# Nanobody substitutions against an ABM domain-containing protein from Burkholderiales

Target sequence: MNITRINTFVAKDGMEKSLREFLVSIVPLVEQSQGCASCQLLQNQHKPNEFILIEAWDSVSAHKASLKNIPPEKFSVVAPMLANPPTGSYYAAQI

Starting nanobody (VHH): QVQLQESGGGLVQAGGSLRLSCAASGNISSFYLMGWYRQAPGKEREFVAAITTSGYTWYADSVKGRFTISRDNAKNTVYLQMNSLKPEDTAVYYCASGFNTYWGQGTQVTVSS

The target site spans helical residues (including Lys64, Leu67, Lys68, Phe75, Ala79 and Pro80), strand residues (including Arg5, Thr87, Gly88 and Tyr90), and loops bearing Lys12 and Leu82 through Pro86. Numbering is sequential along each chain, with no antibody scheme applied.

All structures, and all gains or losses in binding, are computed rather than measured. Each round modifies the current lead, initially the starting nanobody, and is compared with it.

## Round 1: Ser29 to Asp

Ser29 to Asp, in CDR1, is predicted to preserve affinity. Serine hydrogen-bonds to the backbone of target Leu67 and Lys68, whereas aspartate only rests against Lys68. Those bonds may matter little, or a negative charge near lysine may offset their loss. The lead is unchanged.

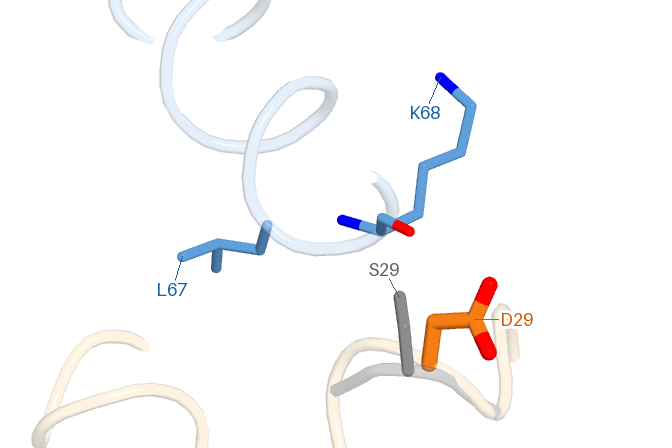
Ser29 to Asp beside target Leu67 and Lys68, with the old side chain gray, the new one orange and target residues blue. Throughout, dashed lines are the polar contacts of just the one model drawn; only those that persist from model to model count as bonds in the text.

## Round 2: Tyr102 to Gly

Were the nanobody to take on Tyr102 to Gly, in CDR3, the expected result would be weaker binding. The ring lies against target Lys64, and glycine, lacking a side chain, keeps no stable contact. Binder Ser29 also loses its bond to the Lys68 backbone. Tyr102 stays.

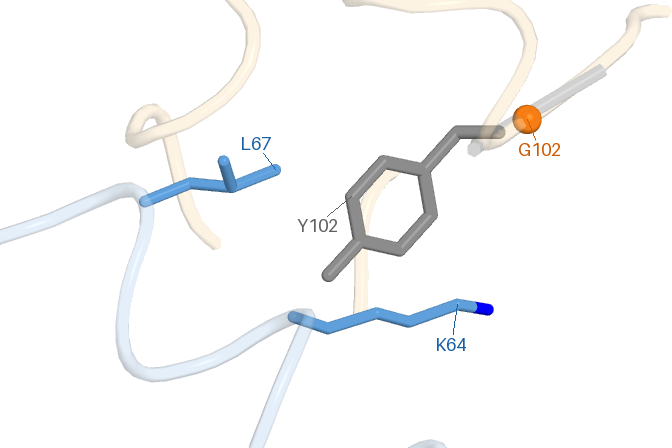
Tyr102 to Gly near target Lys64 and Leu67.

## Round 3: Thr101 to Leu

In the calculations, Thr101 to Leu, in CDR3, appears to compromise binding. Leucine keeps contact with target Lys64 and Leu67 and adds His63 and Tyr90, but cannot reproduce threonine's hydrogen bond to Arg5. The bond from binder Ser29 to Lys68 also disappears. Added packing evidently fails to compensate, and Thr101 stays.

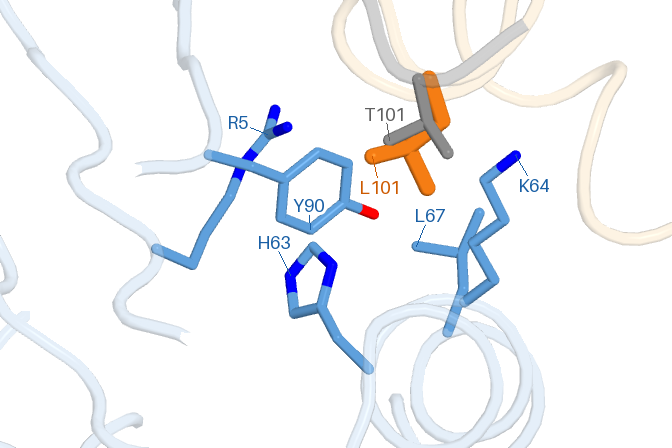
Thr101 to Leu among target Arg5, His63, Lys64, Leu67 and Tyr90.

## Round 4: Ser29 to Phe

Ser29 to Phe is predicted to enhance affinity. Phenylalanine gives up both hydrogen bonds to the target backbone but still contacts Lys68. A broad ring may cover the lysine's aliphatic stem better than serine does. This variant becomes the current lead.

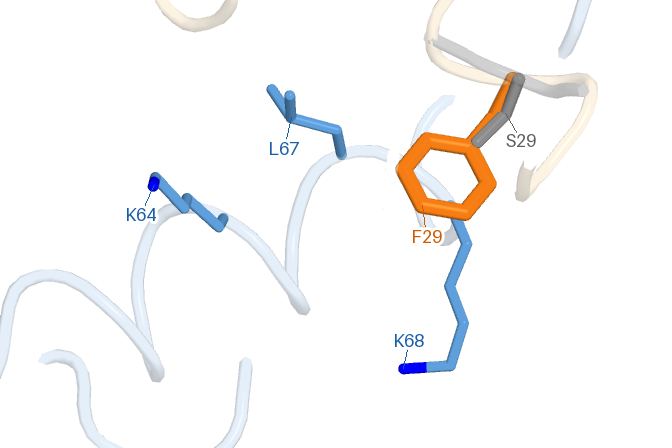
Ser29 to Phe beside target Lys64, Leu67 and Lys68.

## Round 5: Leu33 to Gly and Tyr102 to Thr

Combining Leu33 to Gly, in CDR1, with Tyr102 to Thr would bring a large predicted loss of binding. In the lead, Leu33 sits against target Pro85 and Pro86, and Tyr102 against Lys64. The variant cannot be placed reliably on the target, so its contacts are unknown and neither substitution can be singled out. Both are discarded.

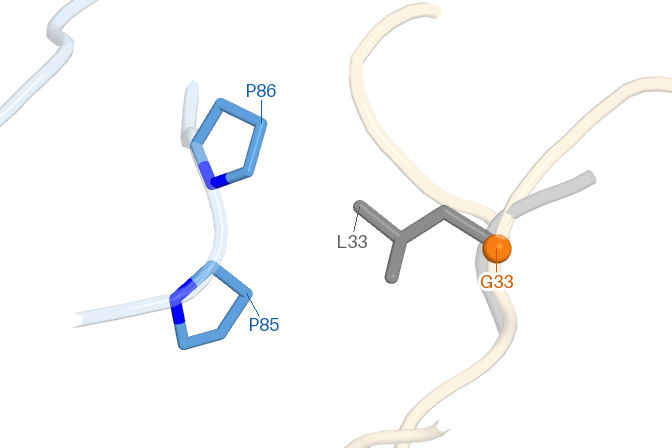
Leu33 to Gly near target Pro85 and Pro86, with the variant laid onto the earlier design's pose.

## Round 6: Phe29 to Leu and Tyr56 to Phe

As modelled, Phe29 to Leu together with Tyr56 to Phe, in CDR2, appears to weaken binding. Leu29 still meets target Lys68. Phe56 retains contact with Ala79 and Pro80 but lacks the hydroxyl that bonds to Lys12. Either the missing bond or the smaller residue at 29 could be responsible, and neither substitution is kept.

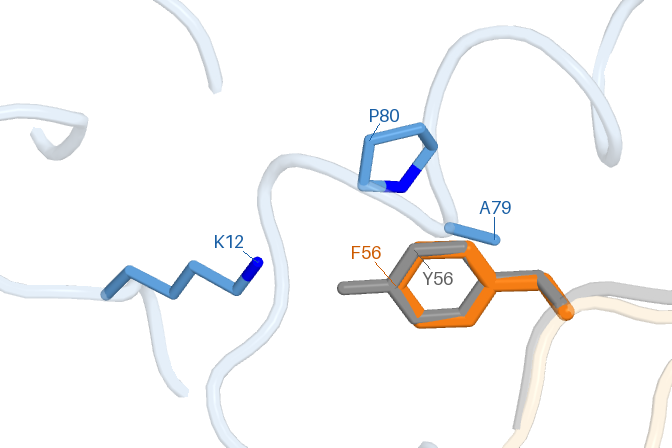
Tyr56 to Phe beside target Lys12, Ala79 and Pro80.

## Round 7: Phe29 to Val and Phe99 to Tyr

Phe29 to Val with Phe99 to Tyr, in CDR3, is predicted to reduce affinity. Val29 touches target Leu67 as well as Lys68. Tyr99 keeps the backbone bond to Arg5 and contact with Phe75 and Pro86, but leaves Leu67. Both Tyr99 and binder Asn100 gain hydrogen bonds to the target's Gly88 backbone. The contacts do not clearly explain the decline, and the lead stands.

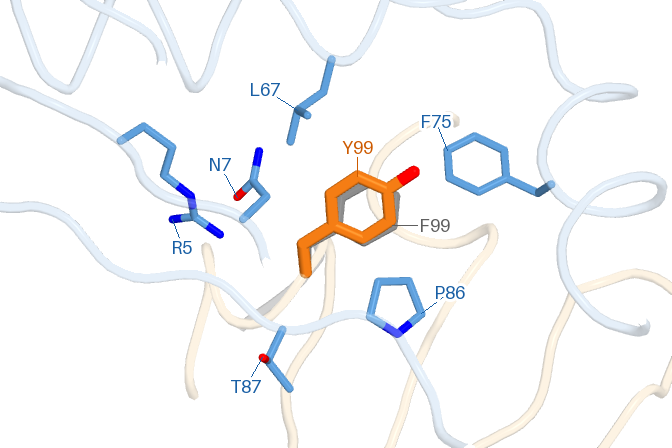
Phe99 to Tyr among target Arg5, Leu67, Phe75 and Pro86.

## Round 8: Tyr102 to Gln

With Tyr102 to Gln, the computed result would be a loss of binding. Glutamine only grazes target Lys64, and binder Thr101 loses both its Arg5 bond and its Lys64 contact. As in the glycine variant, removing the ring disturbs other contacts, suggesting that it helps seat the nanobody. Tyr102 is retained.

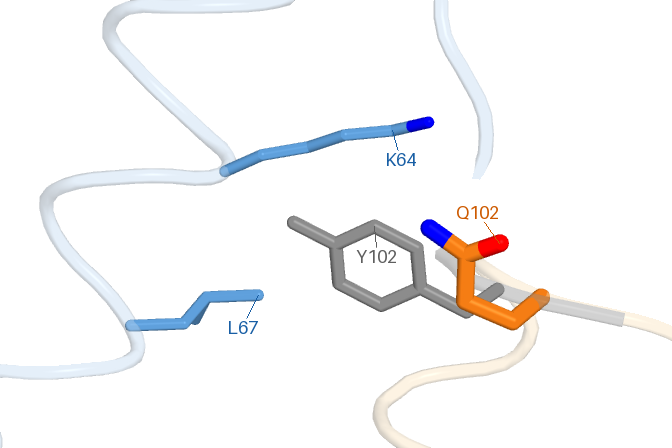
Tyr102 to Gln near target Lys64 and Leu67.

## Round 9: Asn100 to Pro

In the model, Asn100 to Pro, in CDR3, appears to impair binding. Asparagine merely brushes target Thr87 and Gly88, and proline is similarly marginal at Arg5 and Gly88. However, binder Thr101 loses its Arg5 bond and Tyr90 contact, perhaps because proline constrains the loop backbone. Asn100 stays.

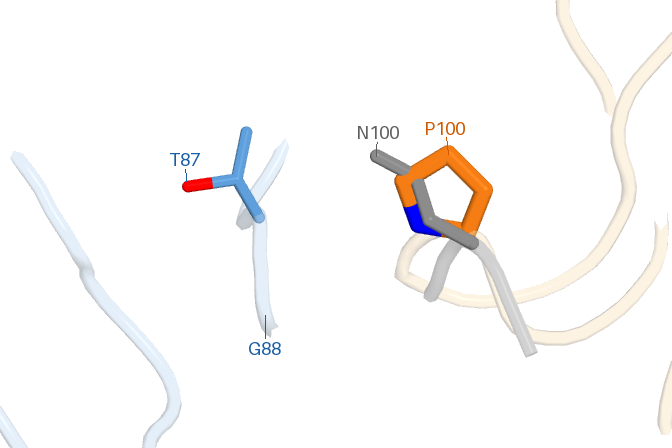
Asn100 to Pro near target Thr87 and Gly88.

## Round 10: Tyr56 to Ile

Tyr56 to Ile is predicted to lower affinity. Isoleucine still meets target Ala79 and Pro80 but cannot hydrogen-bond to Lys12, and binder Trp58 loses packing against Leu82. Both this variant and the Phe56 variant lack the Lys12 bond, consistent with a useful role for the hydroxyl. Tyr56 remains.

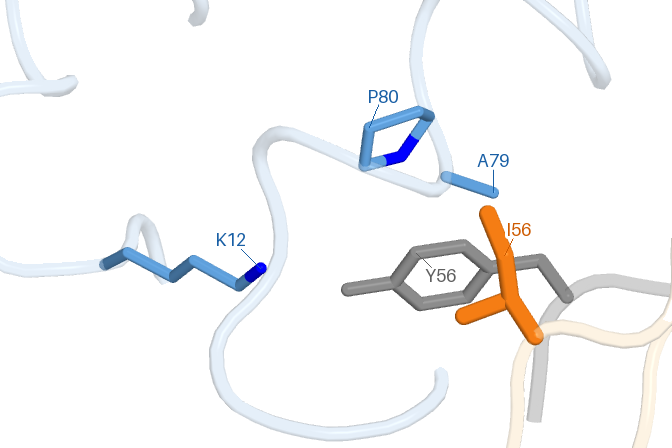
Tyr56 to Ile beside target Lys12, Ala79 and Pro80.

## Round 11: Thr101 to Tyr

Were Thr101 changed to Tyr, binding would be expected to weaken. Tyrosine preserves the lead's packing against target Lys64 and Tyr90 but forms no bond to Arg5. As with leucine, bulk seems a poor replacement for that polar contact. The substitution is dropped.

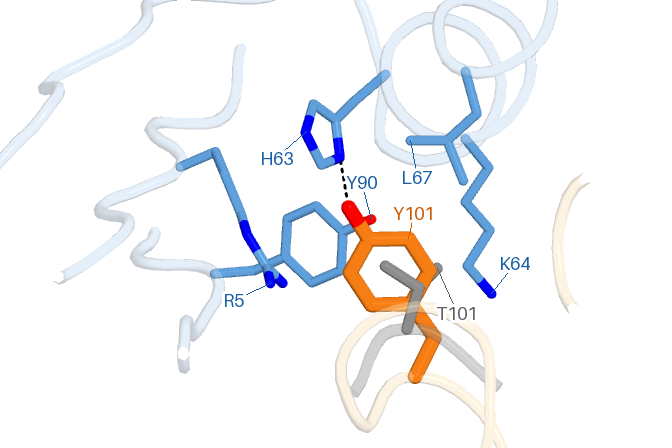
Thr101 to Tyr among target Arg5, Lys64 and Tyr90.

## Round 12: Phe99 to Leu

By computation, Phe99 to Leu appears to compromise binding severely. The backbone bond to target Arg5 and contact with Pro86 survive, but Leu67 and Phe75 are lost and the nanobody shifts on the target. Leucine is probably too small to span this hydrophobic patch. Phe99 is retained.

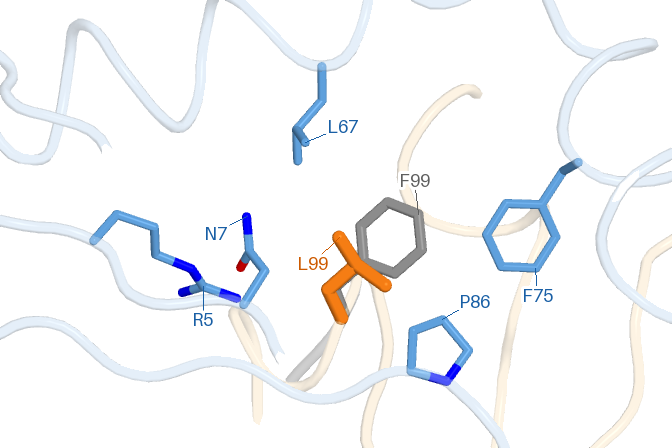
Phe99 to Leu among target Arg5, Leu67, Phe75 and Pro86.

## Round 13: Ser30 to Lys and Tyr32 to Trp

Ser30 to Lys with Tyr32 to Trp, both in CDR1, is predicted to preserve affinity. Ser30 grazes target Leu67, while Lys30 has no persistent partner. Tyr32 contacts Pro72 and Phe75; tryptophan trades Pro72 for Val78 and Pro86 and hydrogen-bonds to the Phe75 backbone. These new contacts bring the pair no clear advantage, and the lead is unchanged.

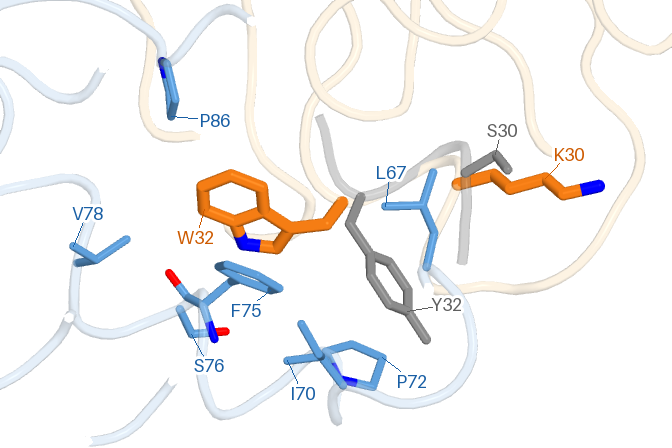
Tyr32 to Trp and Ser30 to Lys, with target Leu67, Pro72, Phe75, Val78 and Pro86.

## Round 14: Tyr32 to Ile and Thr53 to Arg

Were the nanobody to take on Tyr32 to Ile and, in CDR2, Thr53 to Arg, the predicted result would be improved binding. Ile32 keeps contact with target Pro72 and Phe75, and neither residue at 53 engages the target steadily. Binder Leu33, Thr52 and Trp58 now also meet Phe75. A smaller residue at 32 may let them close around that ring, although the substitutions are not tested separately. Both enter the current lead.

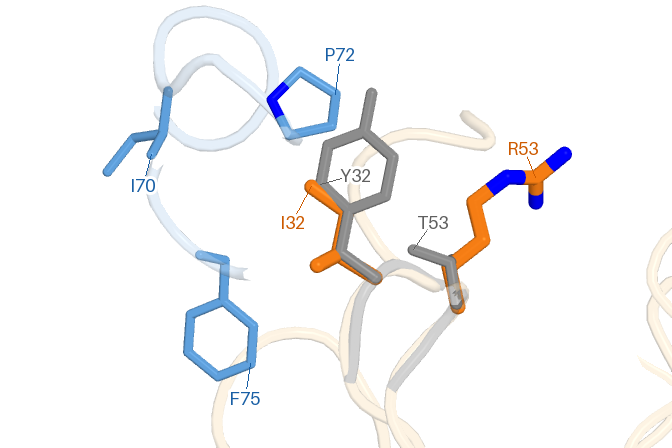
Tyr32 to Ile and Thr53 to Arg, with target Ile70, Pro72 and Phe75.

## Round 15: Thr101 to Asp

In the calculations, Thr101 to Asp appears to boost binding. A salt bridge replaces the hydrogen bond to target Arg5, while packing against Lys64 and Tyr90 lapses. Binder Phe99 loses its backbone bond to Arg5 but gains Asn7, Phe9 and Thr87. Binder Ile32 leaves Pro72, and Trp58 leaves Phe75. Charge pairing and the resettled Phe99 plausibly outweigh these losses, in keeping with the decline when leucine or tyrosine abandons Arg5. Asp101 joins the lead.

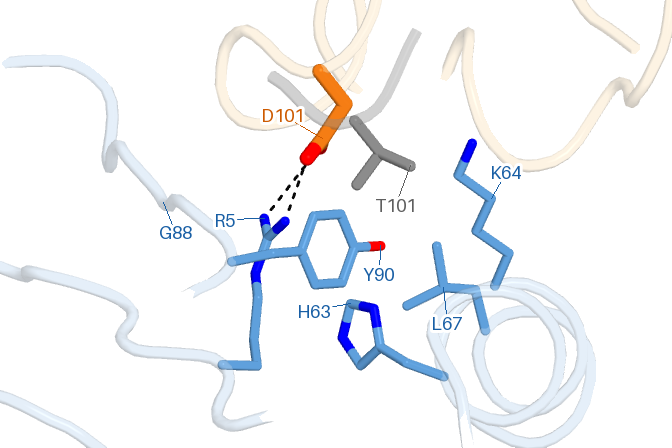
Thr101 to Asp among target Arg5, Lys64 and Tyr90.

## Round 16: Ser54 to Thr

Ser54 to Thr, in CDR2, is predicted to leave affinity about the same. Both residues only skim target Ser76, so the added methyl group probably has little to engage. Binder Tyr102 loses its packing against Lys64 without evident cost. Ser54 stays.

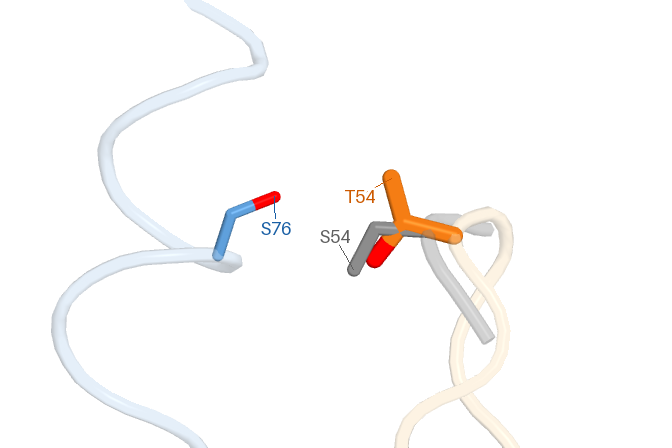
Ser54 to Thr beside target Ser76.

## The final design

The best design is the lead from round 15, carrying Ser29 to Phe, Tyr32 to Ile, Thr53 to Arg and Thr101 to Asp. It is predicted to bind far better than the starting nanobody, and its interface is modelled with confidence.

Final sequence: QVQLQESGGGLVQAGGSLRLSCAASGNIFSFILMGWYRQAPGKEREFVAAITRSGYTWYADSVKGRFTISRDNAKNTVYLQMNSLKPEDTAVYYCASGFNDYWGQGTQVTVSS

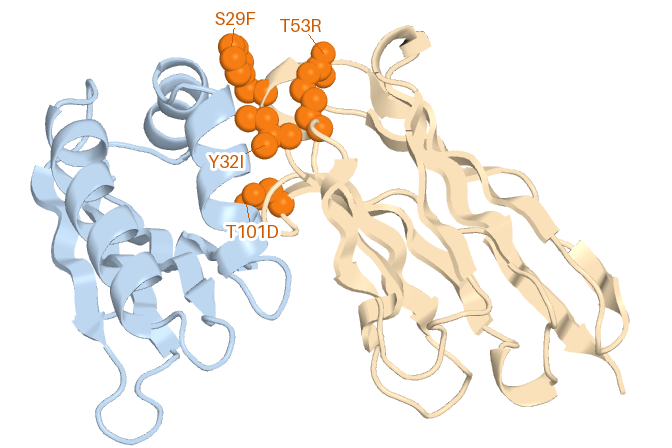
The final complex, with the target pale blue, the binder pale orange and side chains that differ from the start as orange spheres.

## What the target wants from a binder

The predictions favor a hydrophobic center around target Phe75, Pro85 and Pro86. Binder Phe99 contacts Phe75 and Pro86 and reaches the strand residues Asn7, Phe9 and Thr87. Ile32, Leu33 and Thr52 also meet Phe75, while Leu33, Phe47, Ala50 and Trp58 cover Pro85. Of these, only position 99 is varied alone, and there the aromatic ring is strongly preferred to leucine.

Around that center, the models favor matching the target's basic residues: a carboxylate at binder position 101 for Arg5, tyrosine at 56 to bond with Lys12, tyrosine at 102 beside Lys64, and phenylalanine at 29 against Lys68.

They disfavor bulky residues at 101 that forfeit the Arg5 interaction, proline at 100, replacing Tyr56 with a nonpolar residue, and removing the rings at 99 or 102. Shrinking Leu33 and Tyr102 together is especially costly. Additional contacts alone do not ensure better predicted binding.